The target is peptide deformylase from Pseudomonadota.

Target sequence: MALRPIARMGAEVLKDRAAEIGDFTDPALGTLIDDMVETMFAANGVGLAAPQIFAPYRVVVFFVPAARNNGVEVPLTVMINPEINPTGPDKHSDWEACLSVPGLTGMVPRWTHIRYSWQDIRGHRHEREATDFHARVVQHECDHLDGKLYPMQMTDLTTLSYVETLKAEAMARGEELDIDEEGEPVAAHSLGSGDGSTAVDITRGDVEADRQS

Starting nanobody, numbered sequentially along the chain: QVQLVESGGGLVQAGGSLRLSCAASGRTFRIHAMGWFRQAPGKEREFVAAIFVLSENTYYADSVKGRFTISRDNAKNTVYLQMNSLKPEDTAVYYCAALSASSRSPTSFQDTYWGQGTQVTVSS

The predicted pose of the binder on its target:
Amino acid sequence: MALRPIARMGAEVLKDRAAEIGDFTDPALGTLIDDMVETMFAANGVGLAAPQIFAPYRVVVFFVPAARNNGVEVPLTVMINPEINPTGPDKHSDWEACLSVPGLTGMVPRWTHIRYSWQDIRGHRHEREATDFHARVVQHECDHLDGKLYPMQMTDLTTLSYVETLKAEAMARGEELDIDEEGEPVAAHSLGSGDGSTAVDITRGDVEADRQS
Amino acid sequence: QVQLVESGGGLVQAGGSLRLSCAASGRTFRIHAMGWFRQAPGKEREFVAAIFVLSENTYYADSVKGRFTISRDNAKNTVYLQMNSLKPEDTAVYYCAALSASSRSPTSFQDTYWGQGTQVTVSS
């Protein structure tokens, strides 16, 4: 188990479709998963995809804190060869940040309701339904397996911002922003009414703002 | 705030077996590894065995390989240590440990949680 370097936007491994896992008996798979978990926690992220550590395989690790999921934790999970299907028509835009796009954040539309499936370490298939932040995390991480970073999914590029700058602008307006355990702004997803500016809720942004959501 | 509760210790004759259990409760979602350490009188605490939650990779001290087996109950956040072919030198207090990632500081990587320990005594 080791900390691994994190690939940044521009790296070729982040642009390709990652390969499926076919041999669940290979001990290198367990080593990859352990390294991904260690790297994710050291970076204070909630999710990590294998291409982000230069491993071009369809493997994701993630968890969802209870504070972001209506008091219900989603436990630490490894997803091998995941698949996602939306289960409703609605999308909602909210702030995302990515360890591969350090220092930046942006508003990203995601399906609010999904069903996703994955194989566990033994190759057996599981399924979950997810809503809102849980659904957002799964969609964000699985995009890495298809060579997509969150800026590519944005529809309003004027929201792509340095977290430090959003924090400074909010302070200049006398506003406070709530920052979650992962360093992402949280109040913006409750303030969609009538205004294109969403800088209001980032008063405590710091290096944690470059963690995945 | 993770609590660890060990059980299963006791007195056993050399060559015998015991099974230790450790149940984790509280904020367990950041636990990524669990394991066992032991401390004999007059000695430093030493590593015995560990299991990683997602990979299920297991690790053993050389002194126990082939005799001890660590396992985990996926549903209960509980690890077990099956100890076979016990020797007098296995006599120690056995401590359960859990590794959980810290989210509070950029310089703090992991928190370690410890149980209170369970006595294992192997008589000749």

All structures and binding effects here were computed rather than measured, and could be mistaken.

## Trial 1: R30S/F52I/E56N

Following R30S/F52I/E56N, predicted binding was far weaker than for the starting nanobody, which remained the working design. Binder R30 had lain against target F41 and F63 and formed salt bridges with E181 and E182. Binder F52 had touched target M1 and D34, while binder E56 met target I121 and paired with R122. The variant could not be placed reliably. Losing charge pairs may have hurt, but no single change could be blamed.

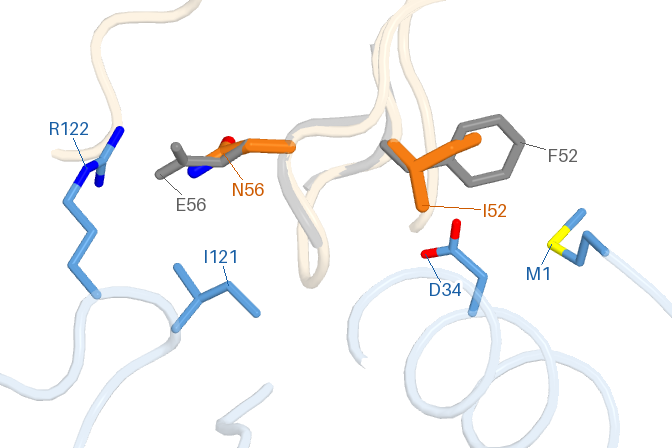
F52I and E56N laid onto the earlier pose, with old side chains gray, new ones orange and target M1, D34, I121 and R122 blue. These views use one predicted model apiece and draw its polar contacts as dashes; the discussion ignores those that don't recur across predictions.

## Trial 2: H32N/F52I/L99M

The H32N/F52I/L99M mutant was predicted to reduce affinity. In the binder, H32 had rested on target V37 and F41, L99 had no lasting contact, and F52 again lost its ring. Less aromatic packing was a possible cause, though there was no dependable pose to check.

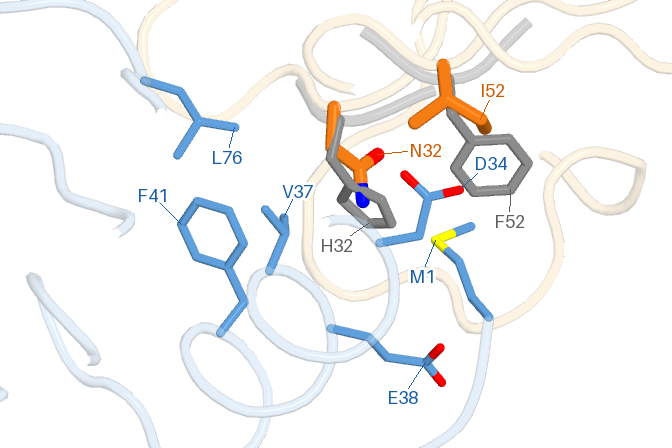
H32N and F52I with target M1, D34, V37, E38, F41 and L76.

## Trial 3: I31G/S55D/S102A

For modelled binding, I31G/S55D/S102A was very harmful. Binder I31 had only grazed target L76, as binder S102 had target F41 and N44. Binder S55, however, had sat against target G30 and hydrogen-bonded to D34. The new pose was uncertain, but putting one carboxylate beside another was a plausible problem.

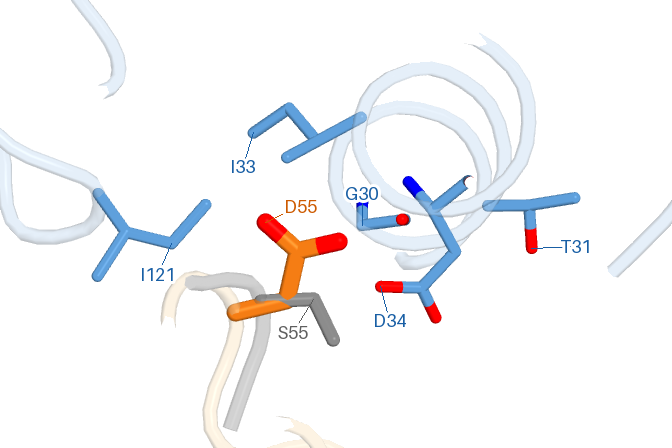
S55D laid onto the earlier pose, with target G30, T31, I33, D34 and I121.

## Trial 4: I31F/L54G/S55D

Under I31F/L54G/S55D, the interaction was predicted to be strongly disfavoured. Binder L54 had nestled against target I33, L76, T77 and V78, a mostly nonpolar patch that glycine has no side chain to fill. With S55D also present and no trustworthy pose, the effects of L54G and I31F could not be separated out.

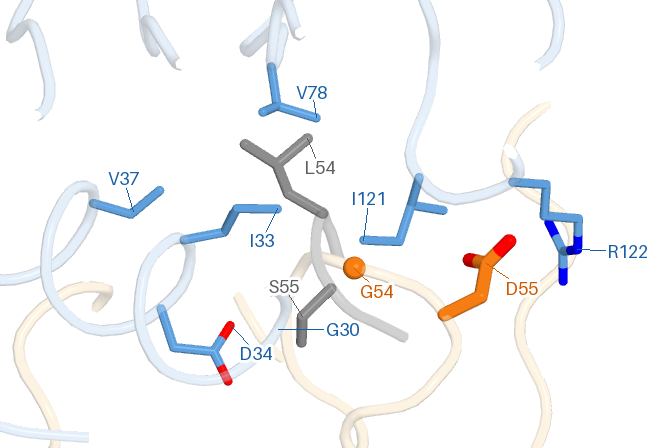
L54G and S55D laid onto the earlier pose, near target G30, I33, D34 and V78.

## Trial 5: S55D

Following S55D alone, the target was expected to be bound far less well than by the working design. No convincing pose emerged. Serine's small hydroxyl can donate a hydrogen bond to target D34, whereas aspartate would probably repel it and crowd target G30. This change could have sufficed to sink trials 3 and 4, so they said little about its companions.

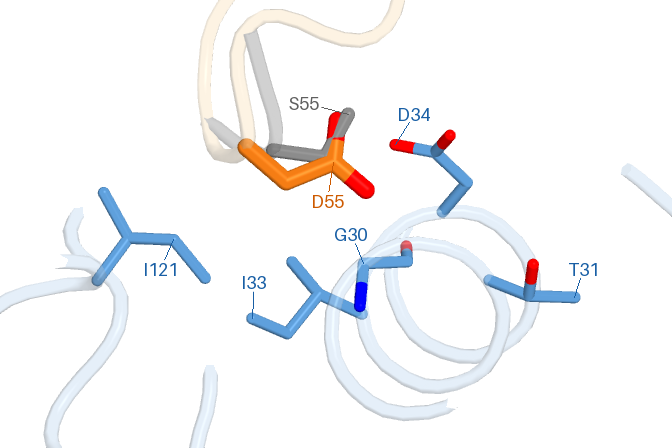
S55D superimposed on the earlier pose, beside target G30, I33 and D34.

## Trial 6: L54M

L54M was classed as affinity-reducing in the prediction. Methionine is still hydrophobic, but its longer, flexible chain may have suited the patch around target I33 and V78 less well than branched leucine. Its own contacts could not be established.

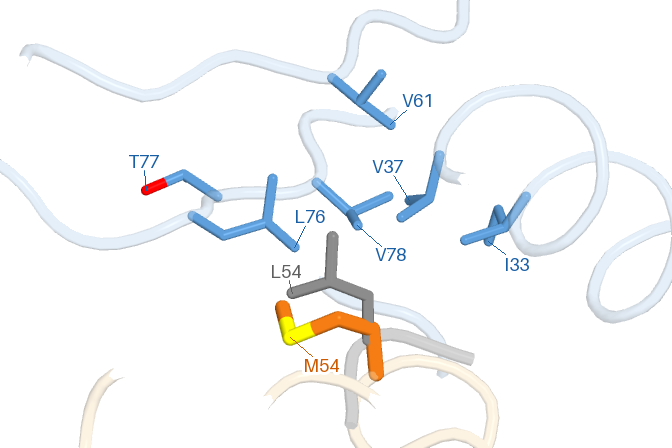
L54M with target I33, V37, V61, L76, T77 and V78.

## Trial 7: S55H/A101W/Q110Y

For predicted binding, S55H/A101W/Q110Y was severely damaging. Binder A101 had leaned on target F41, binder Q110 had just brushed target E38, and binder S55 had bonded to target D34. Every replacement was bulkier, which suggested crowding, although no reliable pose showed where.

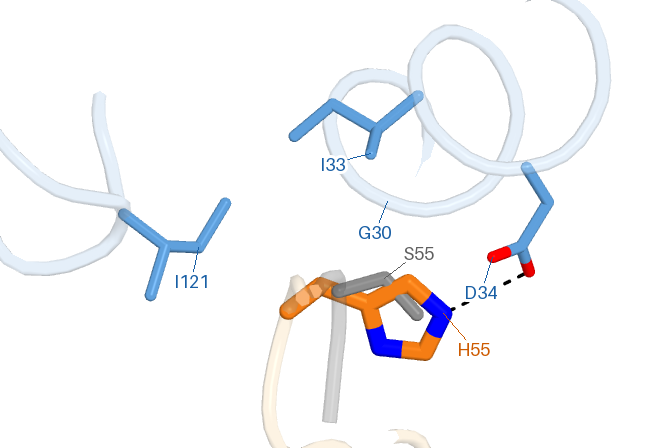
S55H with target G30, I33, D34 and I121.

## Trial 8: F29Y/A101G/S105G

Under F29Y/A101G/S105G, the modelled interaction was strongly favoured, and this became the working design. Binder F29 had contacted target F63 and E73. Tyrosine kept those partners, reached target P65 and P75, and hydrogen-bonded to E182, while its backbone bonded to that of target L76. Binder G101 retained only a faint touch on target F41, and S105G gave up a marginal contact with target N44. Tyrosine, offering both a ring and a hydroxyl, was the most visible explanation, but it was never tested alone.

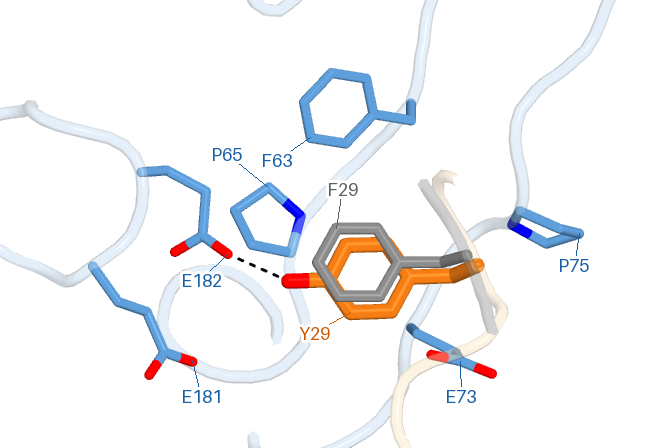
F29Y with target F63, P65, E73, P75, E181 and E182.

## Trial 9: R30K

Following R30K, computed binding was better than for the working design, and the change was kept. Like arginine, lysine laid its hydrocarbon stem against target F41 and F63 and formed a salt bridge with E182, though it no longer packed against that glutamate. Such similar contacts did not explain the gain.

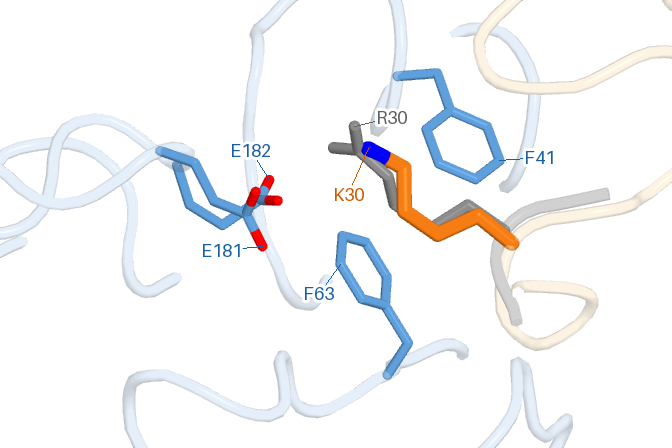
R30K with target F41, F63, E181 and E182.

## Trial 10: S55V

The S55V mutant was predicted to cut affinity sharply. Valine cannot replace serine's hydrogen bond to target D34, and its branching may fit poorly beside target G30. The pose was unresolved. Since neutral valine also fared badly, charge alone seemed too narrow an explanation for this position, and a need for a small hydroxyl side chain fitted better.

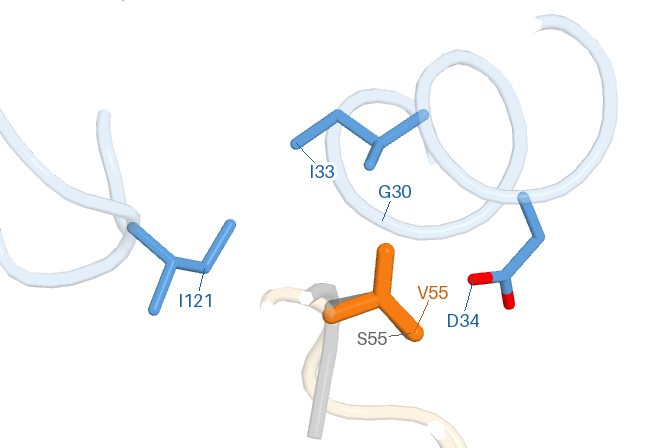
S55V laid onto the earlier pose, with target G30, I33, D34 and I121.

## Trial 11: R27Y/F52Y/L54F

For expected binding, R27Y/F52Y/L54F was harmful. R27Y removed salt bridges to target E73 and E181 and gained nothing steady. Binder Y52 kept target D34 and hydrogen-bonded to E38 but lost M1. Binder F54 held target L76 and V78 while losing I33 and T77, and binder E56 came away from target I121. These losses apparently outweighed the new bond.

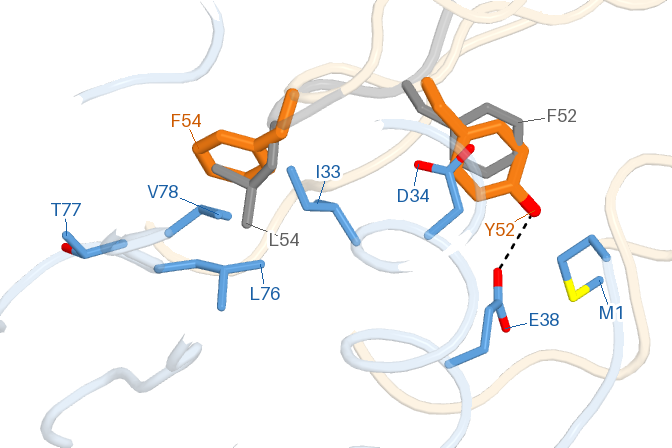
L54F and F52Y with target M1, I33, D34, E38, L76, T77 and V78.

## Trial 12: H32N/V53W/S100V

Under H32N/V53W/S100V, the interaction was predicted to be much more favourable, and all three changes were carried forward. Binder N32 kept histidine's contacts with target V37 and F41 but not M1. Binder positions 53 and 100 made no persistent target contact before or after, while binder Q110 newly settled against target F41. The contacts hardly accounted for so large a gain; an effect on loop shape was possible.

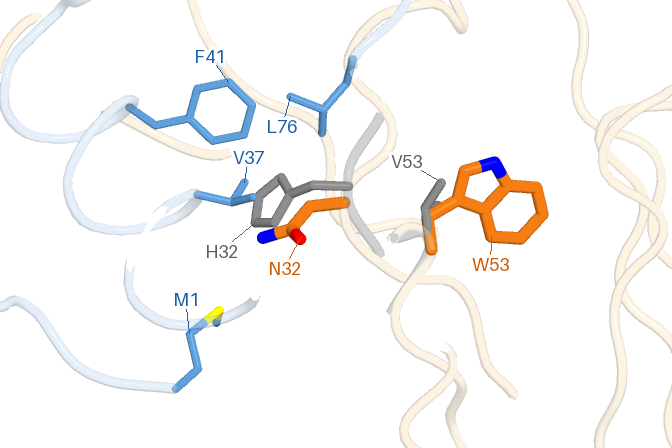
H32N and V53W with target M1, V37, F41 and L76.

## Trial 13: F52I

Following F52I, modelled binding was weaker than for the working design. Isoleucine still touched target M1 and D34, but the nanobody shifted. Binder S55, E56 and N57 lost their packing against target I33, I121 and G30 respectively, although binder Q110 gained a hydrogen bond to target E38. The phenyl ring may therefore have helped seat CDR2.

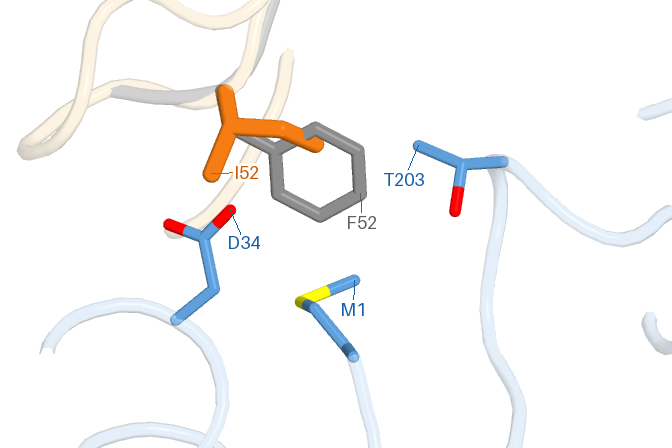
F52I with the old binder laid onto the new pose, near target M1, D34 and T203.

## Trial 14: K30P/N57S/Y59D

The prediction classed K30P/N57S/Y59D as affinity-reducing. Binder P30 kept target F41 and F63 and added L76. However, the shorter binder S57 lost asparagine's hydrogen bond to target D34, and Y59D removed a glancing contact with that same aspartate. As the pose moved, binder N32 bonded to target E38 and binder L54 reached target V37 and V61, but binder Y29 lost target E73, P75 and the backbone bond to L76. The new contacts seemingly did not repay the old.

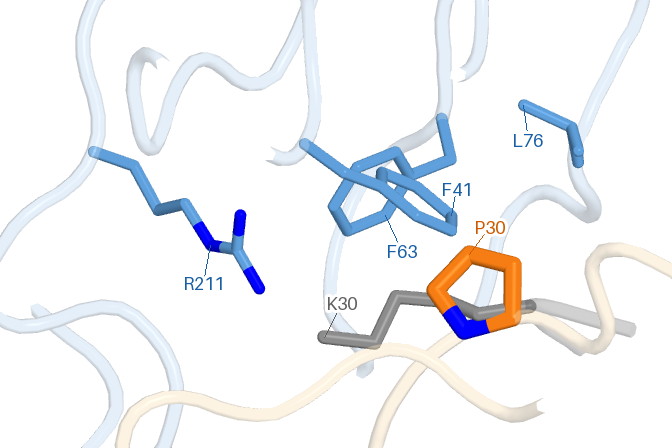
K30P with target F41, F63, L76 and R211.

## Trial 15: Q110E

For computed binding, Q110E was highly detrimental. Glutamine had rested against target F41, whereas glutamate found no stable partner, and binder N32 lost that ring too. The two side chains are nearly the same size, so charge was the likely cause, perhaps through repulsion from target E38 or the cost of burying a carboxylate.

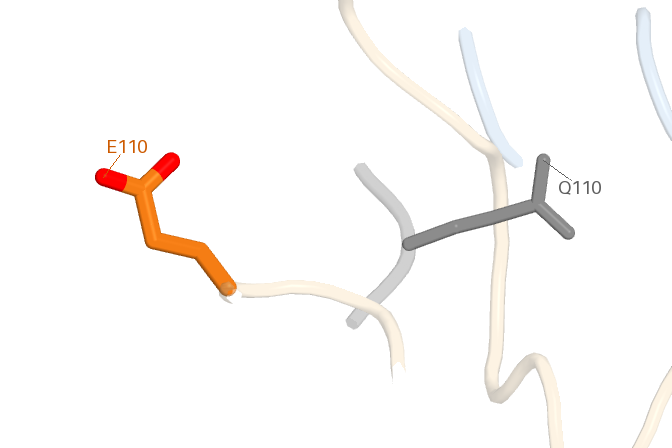
Q110E with the old binder laid onto the new pose and no target residue near enough to draw.

## The final design

The best design carried F29Y/R30K/H32N/V53W/S100V/A101G/S105G, from trials 8, 9 and 12. It had a confidently modelled interface and was predicted to bind far better than the start.

Final sequence: QVQLVESGGGLVQAGGSLRLSCAASGRTYKINAMGWFRQAPGKEREFVAAIFWLSENTYYADSVKGRFTISRDNAKNTVYLQMNSLKPEDTAVYYCAALVGSSRGPTSFQDTYWGQGTQVTVSS

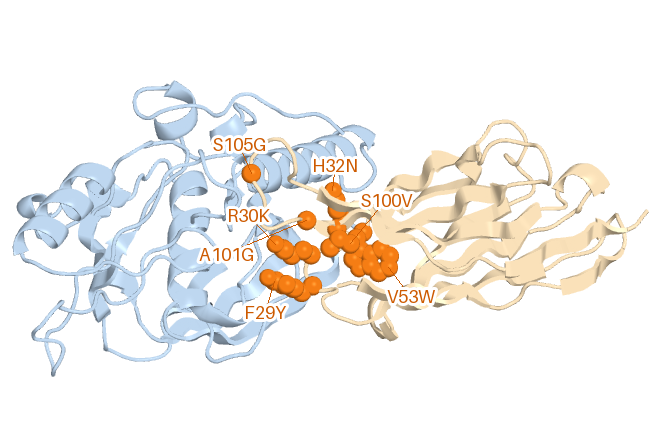
The whole final complex, with the target pale blue, the binder pale orange and side chains differing from the start as orange spheres.

In CDR1, the predictions favoured tyrosine at 29 across target F63, P65, E73 and P75, lysine at 30 against target F41 and F63, and asparagine at 32 beside target V37 and F41, with binder R27 paired to target E73. Among the retained changes, only R30K was tested alone; the rest were supported as groups.

In CDR2, they favoured the original residues: phenylalanine at 52, leucine at 54 in the nonpolar patch, serine at 55 and asparagine at 57 as hydrogen-bond partners for target D34, and glutamate at 56 opposite target R122. In CDR3, binder F109 and neutral Q110 covered target F41. The clearest things to avoid for predicted binding were larger or acidic side chains at binder position 55 and a negative charge at 110, followed by the seemingly mild swaps F52I and L54M.